# Designing a nanobody against Amico_1525

The target is the UPF0102 protein Amico_1525 from Aminobacterium.

Target sequence: MDHVALGRWGEETASAFLQKKGWRIIERNVSFPRGELDIVAMDKKELVIVEVRTRSVGRIMPPEESVGPVKIRRLIRTGFLYIDQVQWSGIWRIDLVGITCHNNMSSYTVKHYSDITNGMMLS

Starting nanobody, numbered sequentially along the chain: QVQLVESGGGLVQAGGSLRLSCVVSGSISSTVSMGWYRQAPGKQRELVAAIKSRGSTIYVDSVKGRFTISKDNAKKTVYLQMNSLKPEDTADYFCNLRDLNSGGLVVWGQGTQVTVSS

Every structure and binding outcome here was computed, and none was measured.

## CDR1, CDR2 and the target's 84–89 stretch

Round 1 made S33H, K52R, S53L and R54L in the starting binder. S33 had hydrogen-bonded to the backbone of target Q85, K52 had formed a salt bridge with target D84, and S53 and R54 had hydrogen-bonded to target Q87. With these mutations, the binder was predicted to rank far below the running best, the starting design. No reliable complex emerged. Added bulk may have crowded this polar patch, but no one mutation could be blamed.

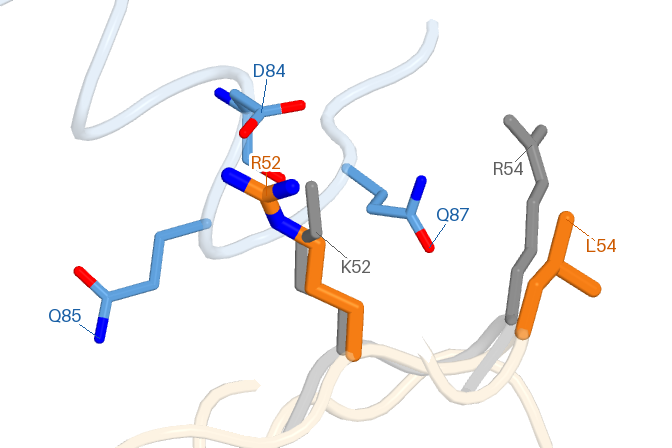
K52R and R54L overlaid on the earlier pose near target D84, Q85 and Q87, with old side chains gray, new ones orange and target residues blue. These views use one predicted model apiece and draw its polar contacts as dashes; the discussion ignores those that don't recur across predictions.

Round 2 combined T31K, which replaced a CDR1 residue lacking steady contact, with S33G and R54Q, whose original residues bonded to target Q85 and Q87. The predicted binding outlook was neutral, and the starting design stayed. K31 lay against target Q87 and Q54 hydrogen-bonded to it, while G33 only grazed target Q85. Framework contacts were exchanged as well, so gains and losses may have cancelled.

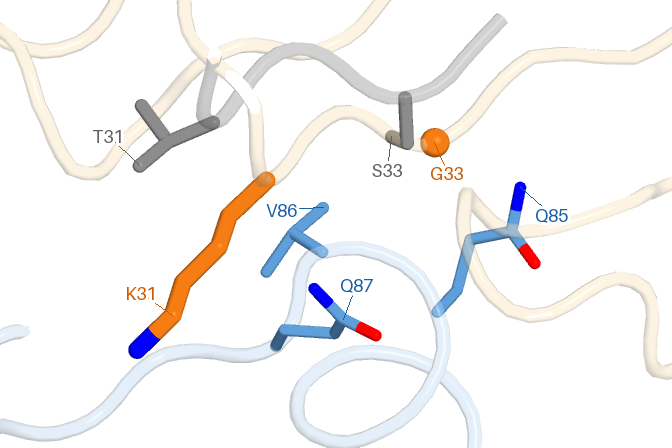
S33G and T31K beside target Q85, V86 and Q87.

Round 3 introduced T31S, S53K, I58L and N101L. T31 had no steady partner, S53 bonded to target Q87, and I58 rested on target Q85. In CDR3, N101 hydrogen-bonded to target Q87 and S89 and touched W88. This variant was predicted to bind far worse and was dropped. Its placement was uncertain; leucine cannot reproduce asparagine's side-chain hydrogen bonds, though the other mutations could matter as much.

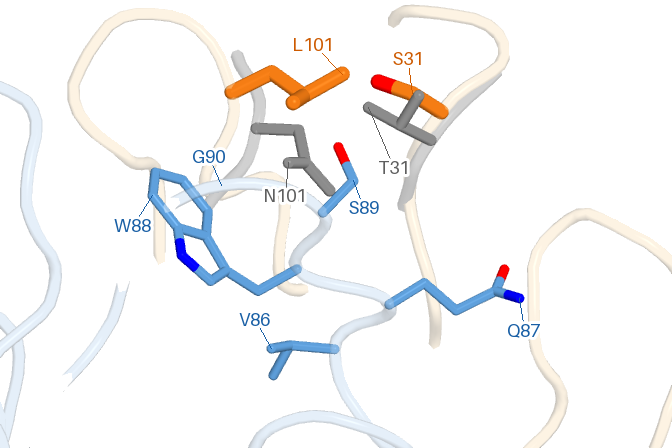
N101L and T31S with the target stretch from V86 to G90.

Round 4 tested T31K alone, at the position without steady contact. The outcome was a predicted loss of binding, so the starting design remained. K31 merely brushed target V86 and Q87, while binder R54 lost its backbone bond to Q87 and binder I58 left target Q85. In this setting, lysine apparently disturbed more than it contributed.

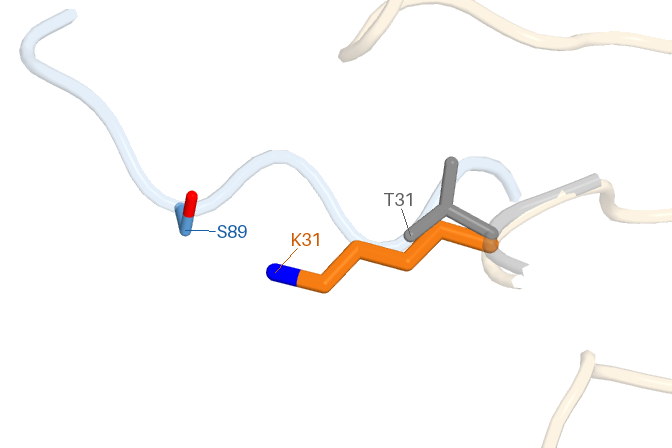
T31K shown with target S89.

## CDR3 and its neighbouring loops

Round 5 made T31F, S53N, N101Y and G104L. T31 was largely free, S53 and N101 bonded to the target's Q87 loop, and G104 skimmed target R24 and I26. In the predictions, the binder ranked far below the running best, which was retained. The model could not place it dependably, perhaps because every replacement was larger than the original.

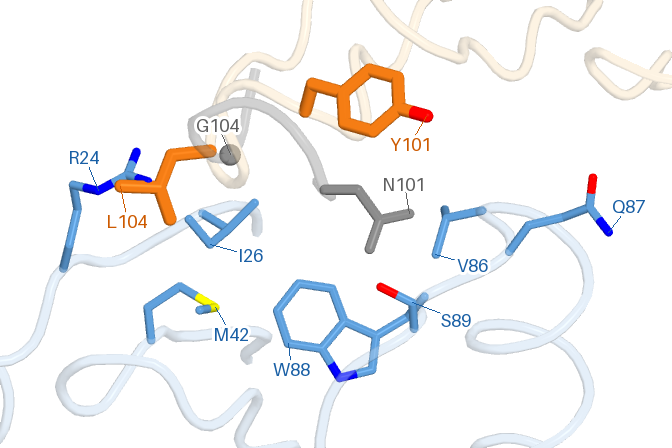
N101Y and G104L overlaid on the earlier pose near target R24, I26 and V86 to S89.

Round 6 brought together S33T, N101H and G104P, changing the binder's partners for target Q85, the Q87–S89 loop and the R24/I26 patch, respectively. The computed binding outlook was strongly negative, and none was kept. Without a trustworthy complex, the effects of threonine's branch, histidine's ring and proline's rigidity could not be separated.

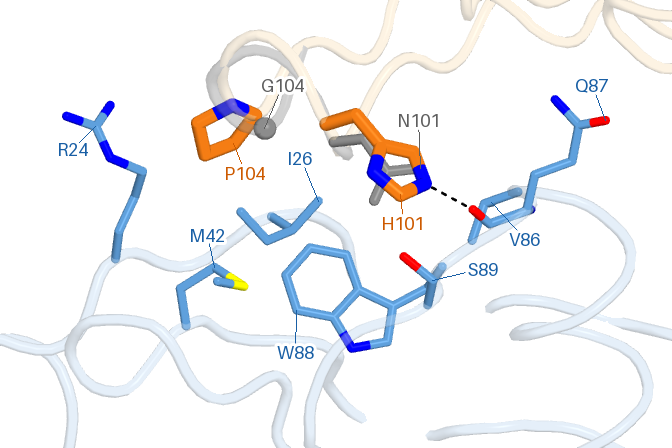
N101H and G104P near target R24, I26, M42 and V86 to S89.

Round 7 combined T31K, R54Q and G103E. T31 lacked a steady partner, R54 contacted target Q87, and the backbone of G103 bonded to target R24. This design was predicted to bind better and became the running best. K31 made a backbone hydrogen bond to Q87, Q54 barely reached it, and E103 kept the bond to R24. Binder S33 also engaged target Q85 more closely. Compared with round 2, keeping S33 or placing an acid near target R24 may have helped, but neither was isolated.

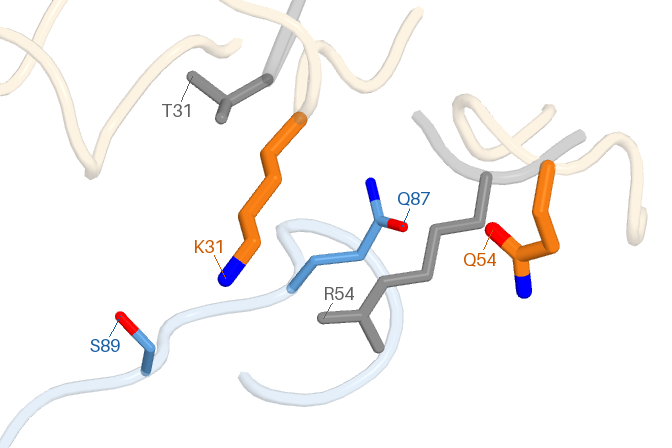
T31K and R54Q beside target Q87 and S89.

Round 8 made G104P alone, where the glycine backbone now hydrogen-bonded to target R24. The outcome was a large predicted loss of binding, and glycine stayed. Proline sat against target R24, I26 and M42, but that hydrogen bond disappeared, as did one between binder S33 and target Q85. Binder N101 also left target W88. Proline restricts the backbone and may have been incompatible with the loop as it then stood.

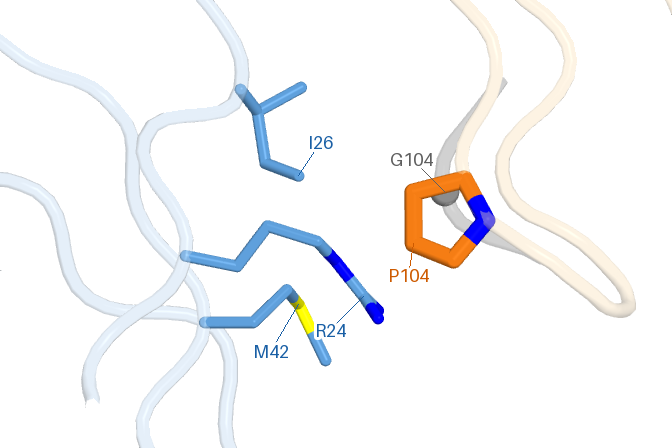
G104P against target R24, I26 and M42.

Round 9 introduced S33L, S53R, R98N and N101G. S33 had bonded to target Q85, and S53 and N101 to the target's Q87 loop. R98 had formed a salt bridge with target E27 while lying against Y82 and V86. The variant was predicted to rank far below the running best and was discarded. No convincing arrangement was found. Removing the charge opposite E27 was one possible cause among several.

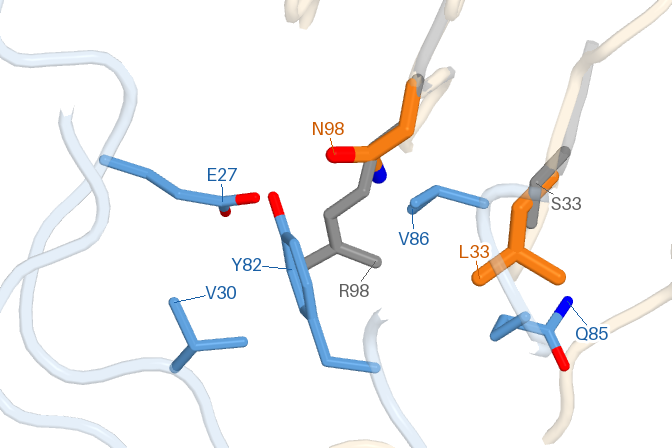
R98N and S33L overlaid on the earlier pose near target E27, V30, Y82, Q85 and V86.

## Around target D84, Q85 and Q87

Round 10 tested Q54H, at a CDR2 residue that only grazed target Q87. The predicted binding outlook was sharply negative, so Q54 remained. The binder no longer had a well-defined placement, a result that so light a contact did not explain.

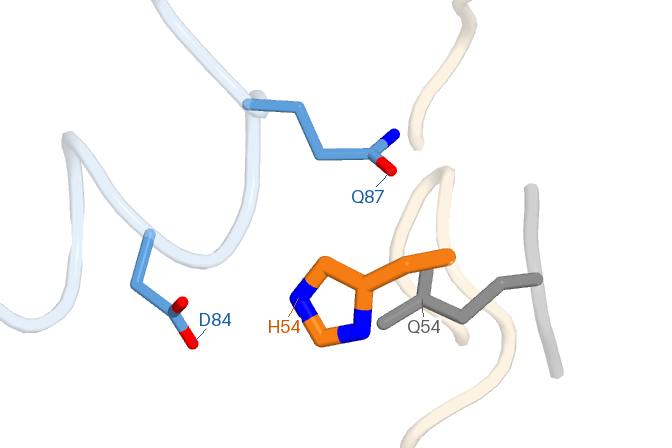
Q54H overlaid on the earlier pose beside target D84 and Q87.

Round 11 made Q54R, R98K, S102R and E103G. Q54 brushed target Q87, R98 paired with target E27, S102 had no steady partner, and E103 bonded to target R24. This design was expected to bind far worse and was set aside. Its pose shifted: K98 met target F80, G103 skimmed target I91 and W92, and neither new arginine held a contact. Trading an acid for added positive charge near target R24 may have contributed.

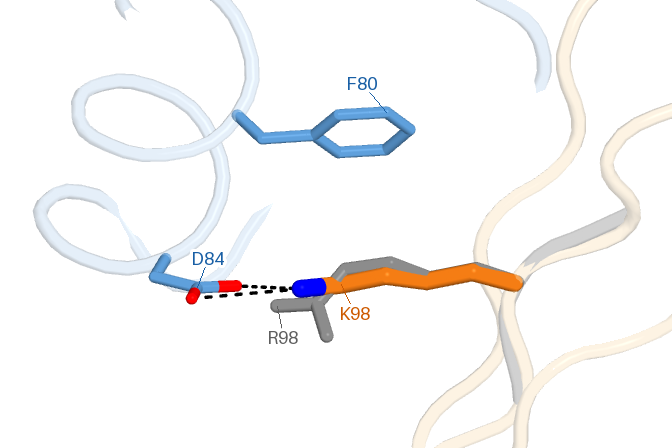
R98K near target F80 and D84, with the old binder laid onto the new pose.

Round 12 made K52N in CDR2. The lysine had lain along target D84, Q85 and Q87, forming a salt bridge with D84. The outcome was a predicted gain in binding, and N52 entered the running best. Asparagine hydrogen-bonded to the backbone of D84 and Q85 while still touching Q85 and Q87, and binder S53 regained a backbone bond to Q87. A short amide probably suited the exposed backbone at this helix end better than a long, flexible lysine, even at the cost of a salt bridge.

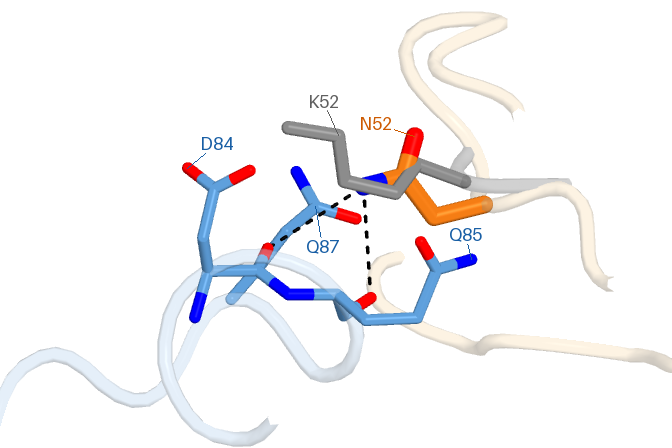
K52N with target D84, Q85 and Q87.

Round 13 combined A50N, N52T and N101Y. A50 had touched target Q85, N52 bonded to the backbone of target D84 and Q85, and N101 bonded to that of target V86 and Q87. As modelled, the binder ranked far below the running best, which stood. Its docking was unresolved. Losing the amide at 52 may have hurt, as may the extra bulk at 50 and 101.

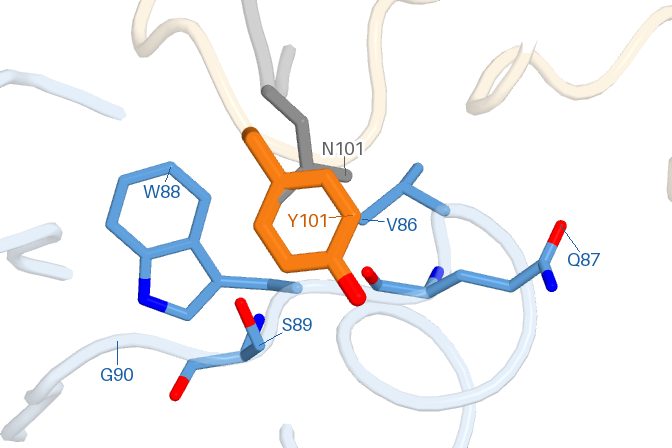
N101Y overlaid on the earlier pose beside target V86 to G90.

## From target R24 and E27 to the helix end

Round 14 introduced K31M, N101I and G104D. K31 rested on target Q87, N101 contacted target V86 to W88, and G104 lightly touched target R24 and I26. The computed binding outlook was strongly negative, and these mutations were dropped. No dependable structure was available to distinguish their effects.

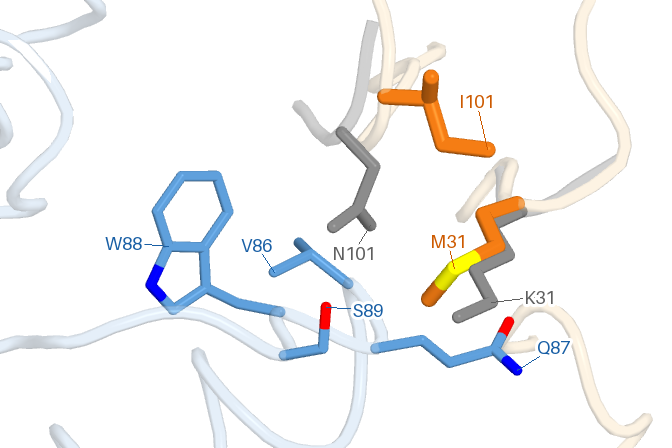
N101I and K31M overlaid on the earlier pose near target V86 to S89.

Round 15 made V32A, R98K, N101A and G104P. V32 grazed target Q87, R98 formed a salt bridge with target E27, N101 contacted target V86 to W88, and G104 skimmed target R24 and I26. This combination was predicted to bind better and became the running best.

Neither alanine held a steady contact. K98 kept the salt bridge and touched target Y82, Q85 and V86, while P104 lay against R24 and I26 and made a backbone bond to R24. Binder L100 gained contact with target W88, and binder N52 added a bond to target D84. Since G104P had fared badly alone, its value apparently depended on the surrounding sequence. The smaller residue at 101 may have let the loop settle, although no single mutation could take the credit.

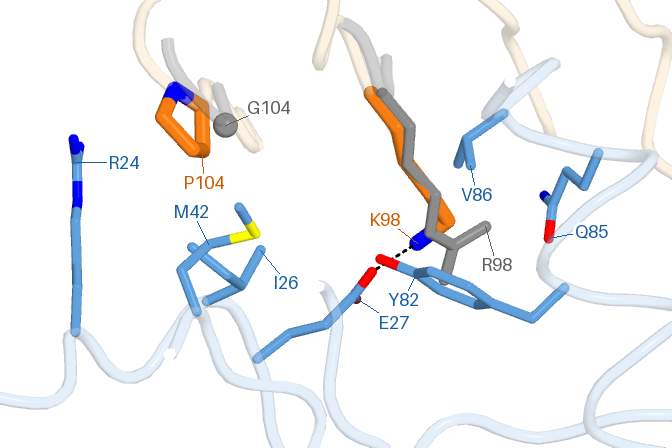
R98K and G104P with target R24, I26, E27, M42, Y82, Q85 and V86.

Round 16 tested V106A, in a CDR3 residue that rested against target E27. The outcome was a large predicted loss of binding, so valine stayed. The model gave no reliable complex. Valine's extra methyl groups may have both filled space beside E27 and supported the base of the binder's loop.

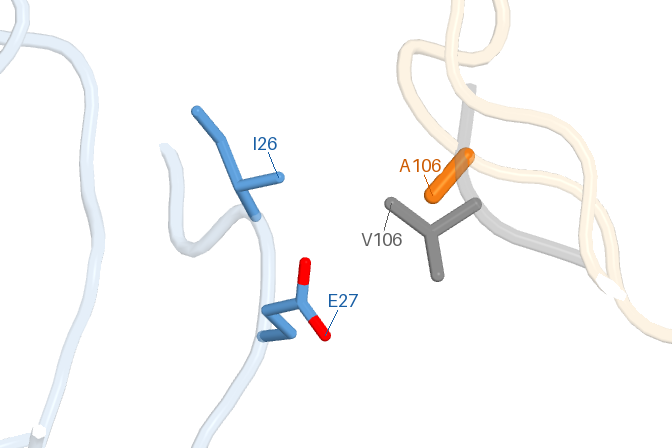
V106A near target I26 and E27.

Round 17 made S56A in CDR2, where serine barely reached target D84. The binder was predicted to rank alongside the running best, and S56 was retained. Alanine made no steady contact, suggesting that the hydroxyl had contributed little.

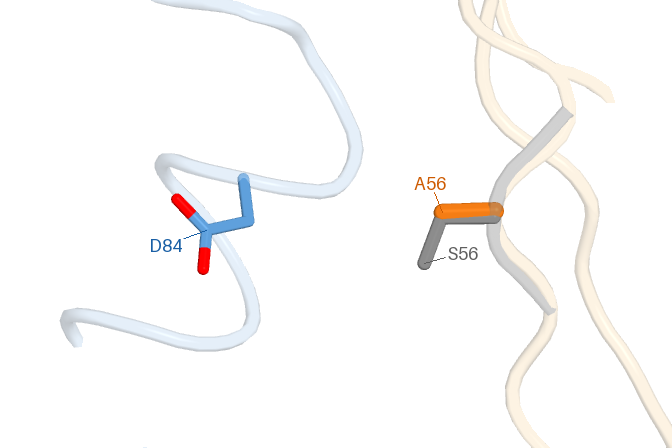
S56A beside target D84.

Round 18 tested S33T alone. The serine had nestled against target Q85 and hydrogen-bonded to its backbone. The predicted binding outlook was strongly negative, and serine remained. Threonine still touched Q85 but lost the bond, while binder N52 lost its bonds to target D84 and its contact with Q85. The added methyl probably crowded this junction, consistent with the poor predictions for the variants carrying histidine or leucine and the neutral one carrying glycine.

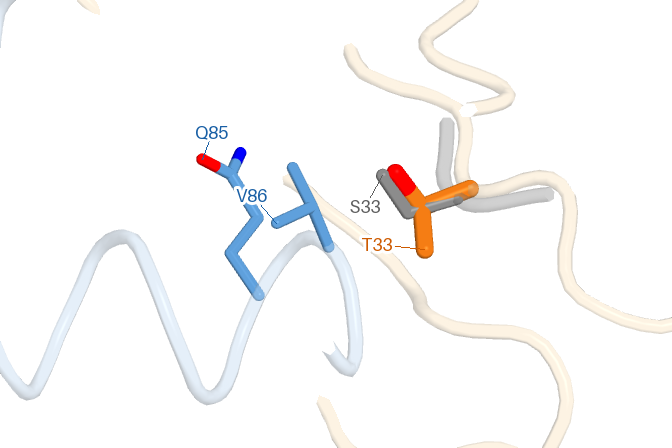
S33T next to target Q85 and V86.

## What the target wants

The best design overall came from round 15 and carried T31K, V32A, K52N, R54Q, R98K, N101A, G103E and G104P. It was predicted to bind far better than the start, with a confidently modelled interface.

Final sequence: QVQLVESGGGLVQAGGSLRLSCVVSGSISSKASMGWYRQAPGKQRELVAAINSQGSTIYVDSVKGRFTISKDNAKKTVYLQMNSLKPEDTADYFCNLKDLASEPLVVWGQGTQVTVSS

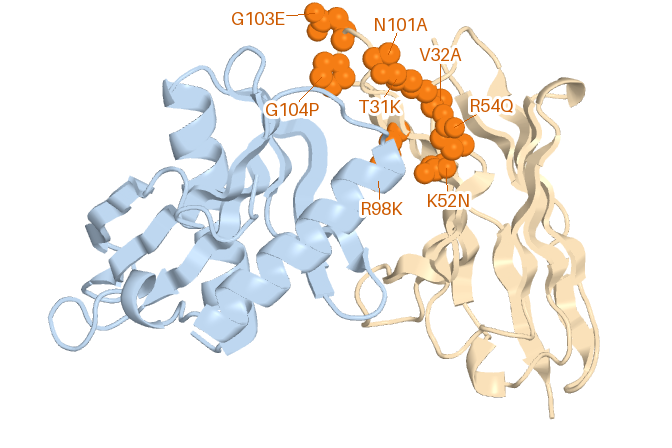
The final complex, with the target pale blue, the binder pale orange and side chains that differ from the start as orange spheres.

At the target's D84–Q85 helix end, the predictions favor compact hydrogen-bonding residues: serine at binder position 33 and asparagine at 52. Beside target Q87, they favor glutamine over histidine at binder 54.

Along CDR3, the favored design paired opposite charges, binder K98 with target E27 and binder E103 with target R24. Nonpolar side chains lay around them: binder L100 on target V86 and W88, P104 on target R24 and I26, and V106 on target E27. Binder L47, I58 and V60 covered target S31 to P33, and binder D61 formed a salt bridge with target R34, though these contacts were not tested individually.

The predictions argue against enlarging binder position 33 or trimming V106. Replacements of S53 and bulky residues at 101 appeared only in poorly ranked combinations, so they warrant caution without being individually ruled out. Proline at 104 was favored only in company, which argues for judging such a mutation together with the rest of its loop.